# Binding a mixed aromatic and charged surface on an Actinomadura DUF3024 protein

This site posed a problem of mixed chemistry: exposed aromatic rings and prolines, which favor burial, lay beside an arginine-rich helix whose charges need water or polar partners. The target was a DUF3024 domain-containing protein from Actinomadura, and the binder was a helical minibinder of 81 residues. All structures and binding effects here were computed, and none was measured in a laboratory.

Target sequence: MGQTSLIRYRVRRAVQHRYLEWRALRNRDIVMAHLDALVPPLERRGWRCVKTYEPDVVPVRVPLLRIYGADIAMTLCVLAVPYGLWSYYEAARGRDAWFCPCGDAEWAAETVDEFLRERSSTR

Starting binder: SRAYRRRKRRFLKEGRRALKKKIRRYGRRNGISPELVRAMLDRLDEIFDDALGNPDITVDDVEDQVLDMAEDFNILPLFFD

Predicted structure:
Amino acid sequence: MGQTSLIRYRVRRAVQHRYLEWRALRNRDIVMAHLDALVPPLERRGWRCVKTYEPDVVPVRVPLLRIYGADIAMTLCVLAVPYGLWSYYEAARGRDAWFCPCGDAEWAAETVDEFLRERSSTR
Amino acid sequence: SRAYRRRKRRFLKEGRRALKKKIRRYGRRNGISPELVRAMLDRLDEIFDDALGNPDITVDDVEDQVLDMAEDFNILPLFFD
């Protein structure tokens, strides 16, 4: 793969990401429903959740769910993958942001819990 | 990580099935030749088989490759529905 191919790949990546965000914004009710569904099972596991869904409070383009522990935090959003399934992504991570599929909020919350506990020294 | 690879495998198996269904429907609706549809499905199988067999390939990598395929076959509109 030559230099020109790498440059085209990076440009195409940025365009693709913009389209995925646009789909999330067109489907805010679905996106917020998936984030809302994650909150009760996370709170039962001891995590604090803060919803940042409205852009007039913070200059965000997509709804965000911020998840806090004693010494660790994580921010998730919901995007549609190219094949039409909804998934949780780590917001503002850049590369390798996909985290897990939506649809089973208890399983997703357990997955978040495992991830955060593995990375926390005191939680 | 092992936990990531487990989540990836579960998701990719569902994703491949869903995407193959979408491509076949698209081909029927738009009169795409069976030969061209098969080429798309073969490319898709190659992408997903490679990803399922290689723990270093991420879901984000698969997303990129699927969109590359969509551009190569001029079916990007399929992904905005």

In the starting model, binder helix 1 lay across target W98, P101 and W107. Helix 3 ran from target W98 past P82 to R12 and R13, while helices 2 and 4 reached target Y83 and Y19, respectively. Each variant was built on the running best, initially this design, and compared with it. All substitutions were in the binder.

## Target W98 and the arginine-rich helix

Against the target, V to L at position 59 with D to Y at position 64 made for a worse predicted binder. On binder helix 3, V59 had rested on target W98, while D64 had hydrogen-bonded to target Y9 and paired with R13. The variant had no reliable pose, so crowding by either larger side chain was only a possibility.

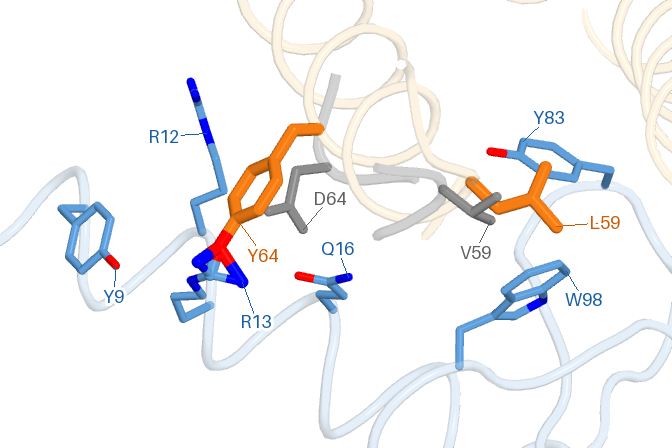
V to L at position 59 and D to Y at position 64, with old side chains gray, new ones orange, and target residues including Y9, R13 and W98 blue. Only one of the repeated predictions is pictured each time, with dashes for its possible hydrogen bonds; the text follows the consensus of the predictions, so the two can differ.

With D to L at position 64 alone, the predicted interaction was preserved. Leucine gave up the polar bonds but lay against target Y9 and R12, and binder D61 took over the salt bridge to target R13. That neighboring acid may have covered the loss. The substitution was not kept.

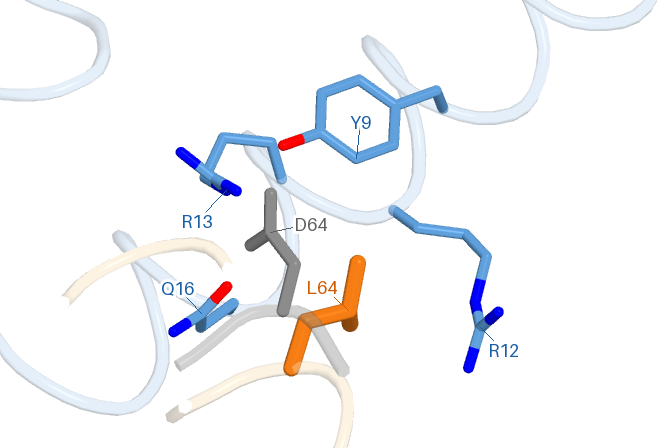
D to L at position 64, beside target Y9, R12, R13 and Q16.

Next came E to L at position 14 with F to A at position 80, and the verdict was destabilizing for predicted binding. Binder E14 had only grazed target L85, whereas binder F80 had leaned on target Y19. Losing that ring was a plausible cost, but neither substitution was isolated and no dependable complex emerged.

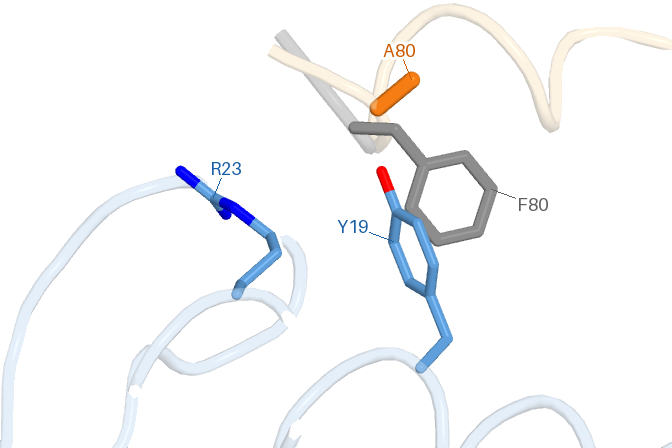
F to A at position 80, beside target Y19 and R23.

R to L at position 7 made for a far worse binder in the prediction. This helix 1 arginine had stretched along target W98, F99, W107 and T111 and hydrogen-bonded to the F99 backbone. The variant could not be placed with confidence, but leucine lacks both the reach and the side-chain donors, which probably explained the drop.

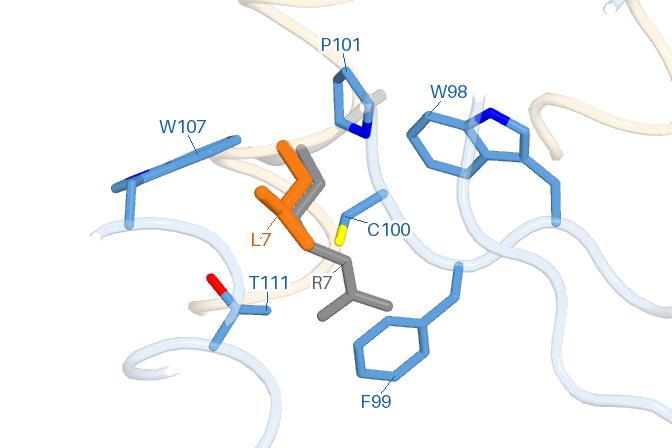
R to L at position 7, among target W98, F99, W107 and T111.

## Around the target's P82 and P101

In the variant with D to E at position 60 and E to F at position 63, the modelled interaction held about level. Binder E60 kept a bond to the target W98 backbone and avoided the like charge of target D96. Binder F63 traded a hydrogen bond to target Y89 for contact with W98, while binder V66 left target Y83. Gains and losses may have cancelled, and the running best stayed.

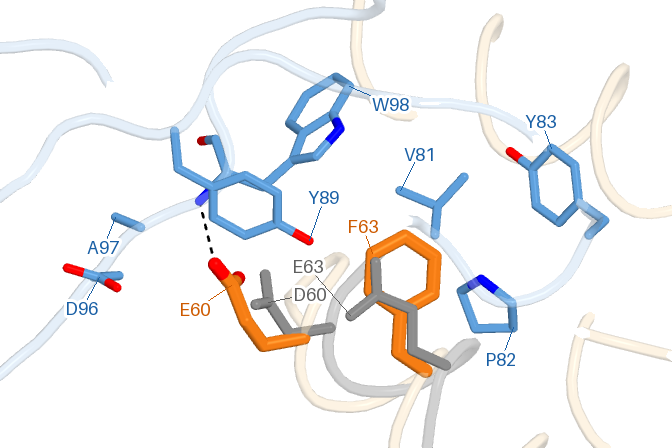
D to E at position 60 and E to F at position 63, near target P82, Y89, D96 and W98.

For K to S at position 22 with L to N at position 67, the computed verdict was weaker binding. Binder K22 had scarcely reached target Y83, but L67 on helix 3 had covered target Q16 and P82. Polar asparagine may suit a proline ring poorly, although the paired change and uncertain pose left that unproven.

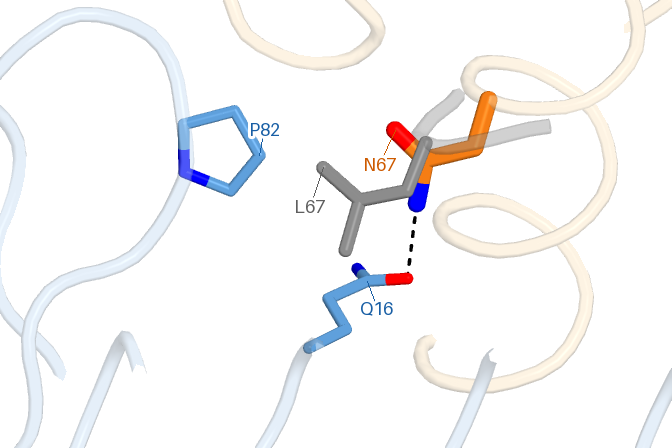
L to N at position 67, beside target Q16 and P82.

R to F at position 10 with K to L at position 22 gave a worse predicted binder. Binder R10 had lain against target W107, with binder K22 at the fringe of the site. Both substitutions removed positive charge from helix 1, but without a trustworthy pose the cause remained open.

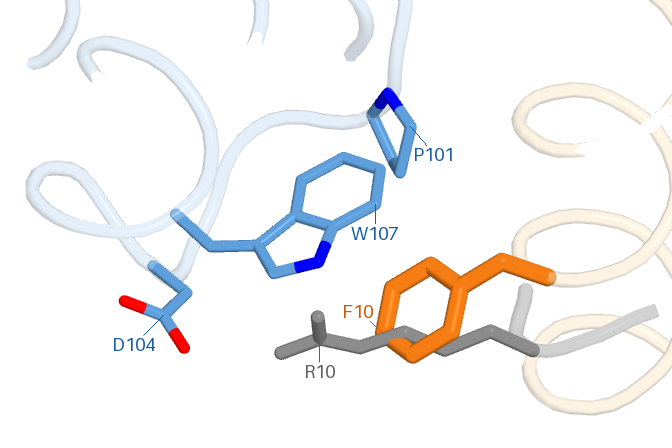
R to F at position 10, near target P101, D104 and W107.

In the variant with F to H at position 11 and D to E at position 60, the predicted interaction was greatly strengthened, and it became the running best. Binder H11 retained the phenylalanine's contacts with target V81, Y83 and W98 and added a hydrogen bond to Y83. Binder E60 sat against target R95, A97 and W98, clear of D96, while binder E63 and D64 gained salt bridges to target R95. A ring able to hydrogen-bond and reduced charge repulsion could both have helped. The earlier neutral pair containing E60 pointed toward histidine, without isolating it.

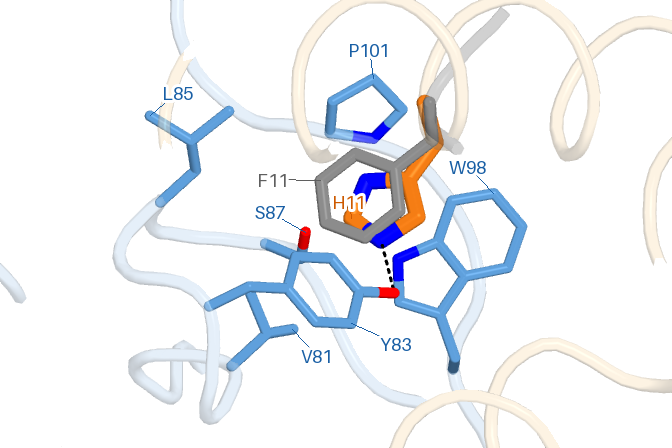
F to H at position 11, among target V81, Y83, W98 and P101.

The change from E to D at position 63 was judged neutral for predicted binding and was not retained. The shorter acid stayed on target P82 but exchanged its bonds to target Y89 and R95 for a hydrogen bond to Y83, suggesting that this position had alternative polar partners.

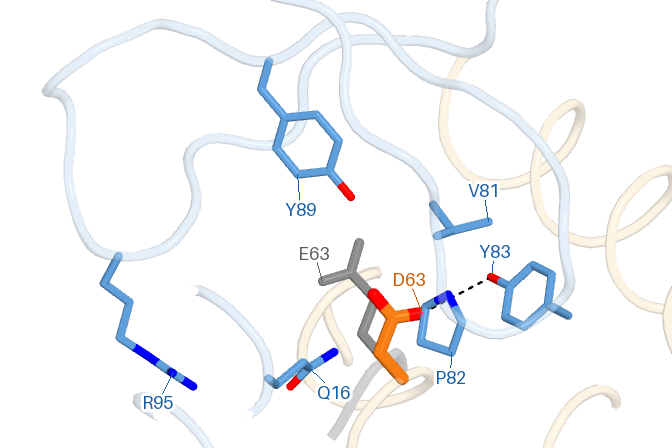
E to D at position 63, near target P82, Y83, Y89 and R95.

## The target's helices and the binder's C-terminal end

Against the target, R to Y at position 7 with F to D at position 80 made for a far worse predicted binder. In the running best, binder R7 bonded to the target F99 backbone and binder F80 covered target Q16, Y19 and L20. No credible pose resulted. Tyrosine may have missed arginine's bonding geometry, and aspartate would be a poor cover for a largely nonpolar patch.

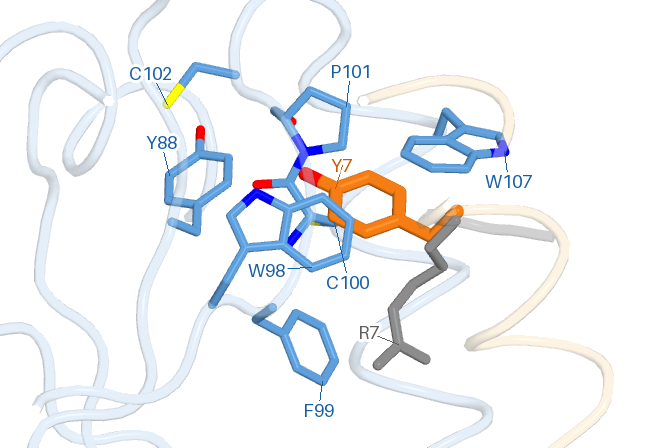
R to Y at position 7, laid onto the earlier design's pose near target W98, F99 and W107.

With D to Q at position 81, the computed interaction was essentially unchanged, as was the running best. The binder's terminal residue only brushed target R23 in either form, so its charge apparently mattered little.

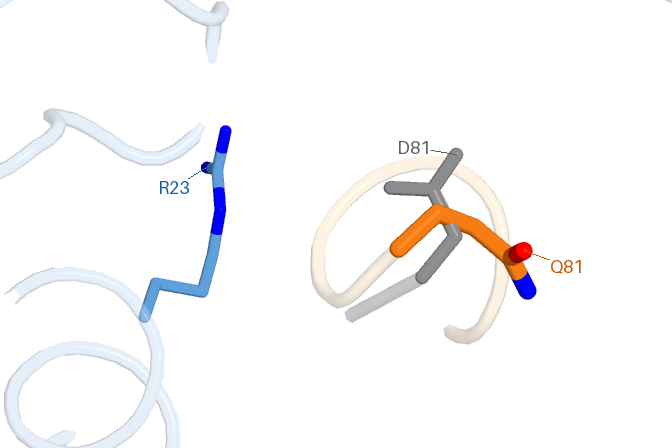
D to Q at position 81, beside target R23.

Another variant combined R to F at position 10 with D to E at position 64, and the verdict was strongly destabilizing for predicted binding. Binder F10 touched target P101 and W107, and binder E64 paired with target R12 and R13 instead of R95. Elsewhere, binder R7 lost its packing on target F99, and binder E60 lost target R95 and A97. Those losses may have outweighed attractive local contacts. Phenylalanine at position 10 had now appeared in two poorer variants, though never alone.

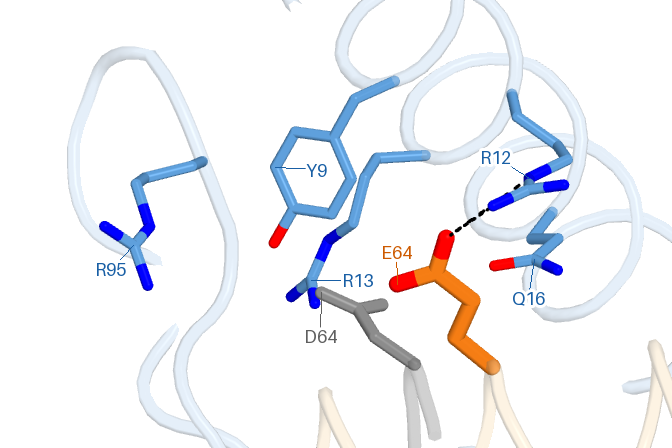
D to E at position 64, among target Y9, R12, R13, Q16 and R95.

E to V at position 71 made for a worse binder in the model. On helix 3, the glutamate had formed salt bridges with target R12 and R13. Valine still touched R12 but could balance neither charge, which suggested that the acid itself was useful here.

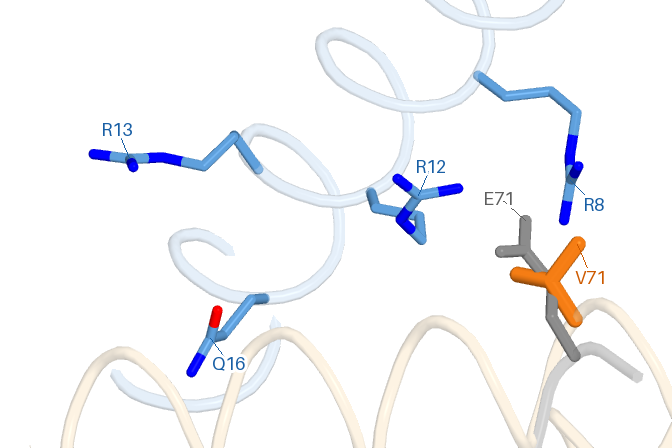
E to V at position 71, near target R8, R12, R13 and Q16.

## The target's Y83 loop and its flanks

In the variant with L to A at position 44, the predicted interaction was strengthened, and the substitution was carried forward. Neither side chain on binder helix 2 made lasting contact with the target, although binder F79 gained contact with target Y83. The helices may have settled differently around the smaller residue, but direct contacts did not explain the gain.

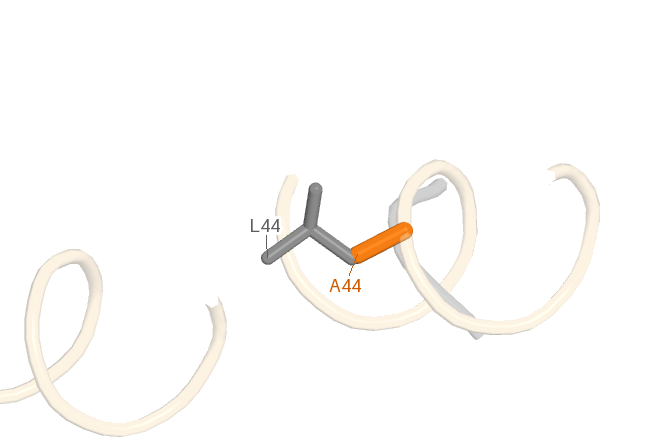
L to A at position 44, with no target residue close enough to draw.

For E to L at position 14 with L to M at position 19, the verdict was stabilizing for predicted binding, and both joined the running best. Binder L14 settled onto target L85 and P101, nonpolar residues that the glutamate had only skimmed. Binder M19 kept the contact with target Y83 and added a hydrogen bond between their backbones. Either could have helped. Leucine at position 14 had also been in the poorer variant with alanine at position 80, so it guaranteed no gain.

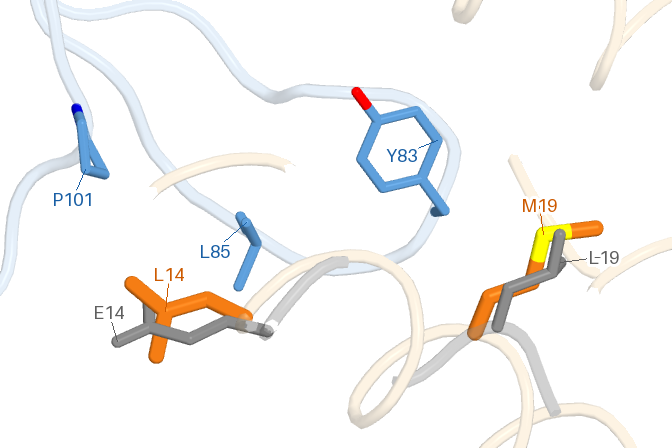
E to L at position 14 and L to M at position 19, beside target Y83, L85 and P101.

E to F at position 63 with F to Y at position 80 left predicted binding about the same, and neither was kept. Binder F63 gained target Y83 and W98 at the expense of the bond to Y89. Binder Y80 lost target Q16 and L20 but added a backbone hydrogen bond with R23. With the backbone bond from binder M19 also gone, the changes seemed to offset one another.

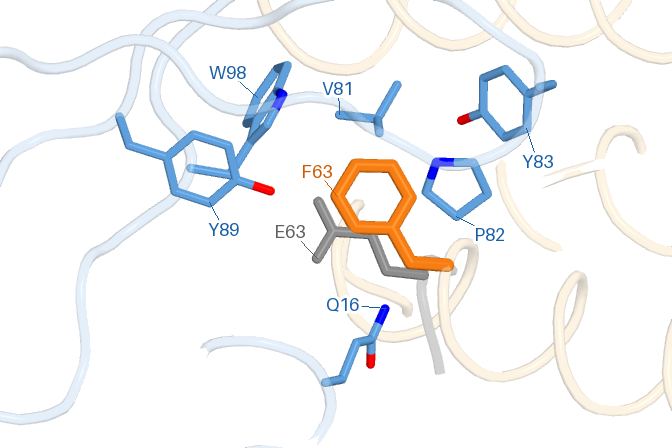
E to F at position 63, among target V81, P82, Y83, Y89 and W98.

In the variant with R to E at position 10 and F to L at position 80, the modelled interaction was preserved, and the running best stood. Binder E10 gave up arginine's contacts with target P101 and W107 and its salt bridge to D104. Binder L80 held target Q16 and L20 but lost Y19. Leucine may have supplied enough nonpolar cover, though the contacts did not explain why the charge reversal was tolerated.

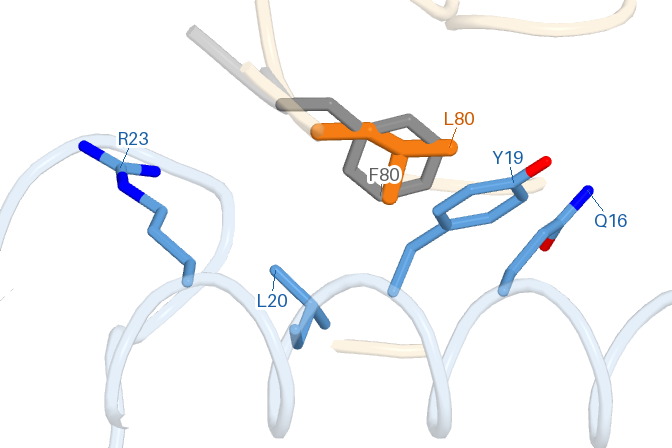
F to L at position 80, near target Q16, Y19, L20 and R23.

R to W at position 7 with F to Q at position 80 was predicted to be severely destabilizing for binding. The pair removed the arginine bonded to the target F99 backbone and the ring covering target Y19 and L20. No convincing pose remained, so a poor fit for bulky tryptophan or polar glutamine could only be inferred.

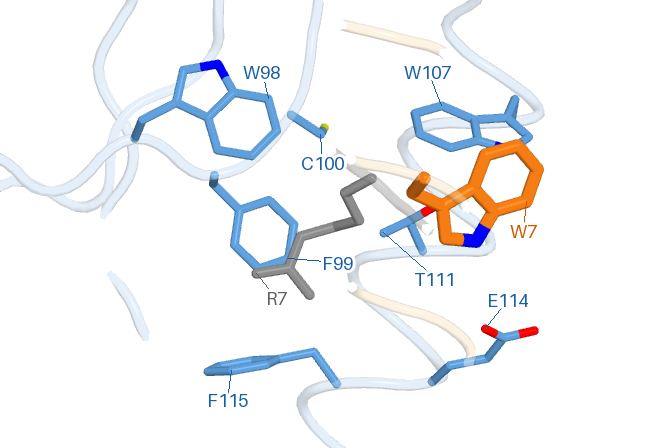
R to W at position 7, laid onto the earlier design's pose near target W98, F99, W107 and T111.

## The whole interface

The best design overall carried F to H at position 11, E to L at position 14, L to M at position 19, L to A at position 44 and D to E at position 60. Its predicted binding ranked far above that of the start, and its interface was modelled with confidence.

Final binder: SRAYRRRKRRHLKLGRRAMKKKIRRYGRRNGISPELVRAMLDRADEIFDDALGNPDITVEDVEDQVLDMAEDFNILPLFFD

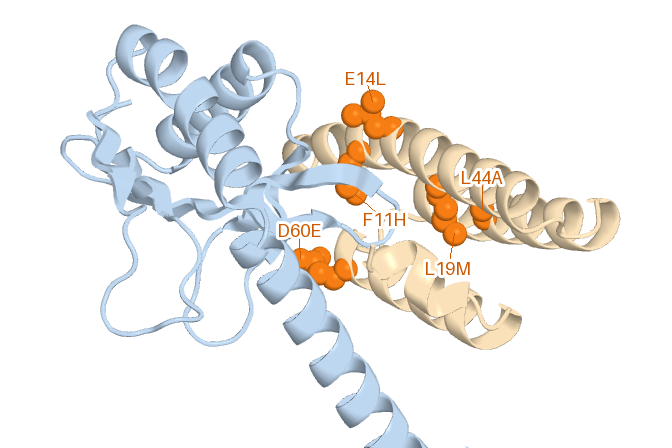
The final complex, with the target pale blue, the binder pale orange, and side chains that differ from the start as orange spheres.

On helix 1, the predictions favored arginine at position 7, lying along target W98 and W107 and bonding to the F99 backbone. They also favored histidine at position 11, bonded to target Y83, together with glutamate at position 60 on helix 3, bonded to the target W98 backbone. Leucine at position 14 and methionine at position 19 were likewise supported as a pair, covering target L85, P101 and Y83. Away from the contact surface, alanine was preferred to leucine at position 44.

Along the target's arginine-rich helix, the predictions favored an acid at binder position 71 and, on evidence from paired substitutions only, leucine at position 67 and a sizeable hydrophobic or aromatic residue at position 80. Binder position 63 accepted either acid or phenylalanine, position 64 accepted leucine, and position 81 accepted glutamine.

The clearest thing to avoid was replacing binder R7, since every variant that did so was predicted to bind far worse. The models also argued against valine at position 71 and, less directly, against phenylalanine at position 10 or a small or strongly polar residue at position 80.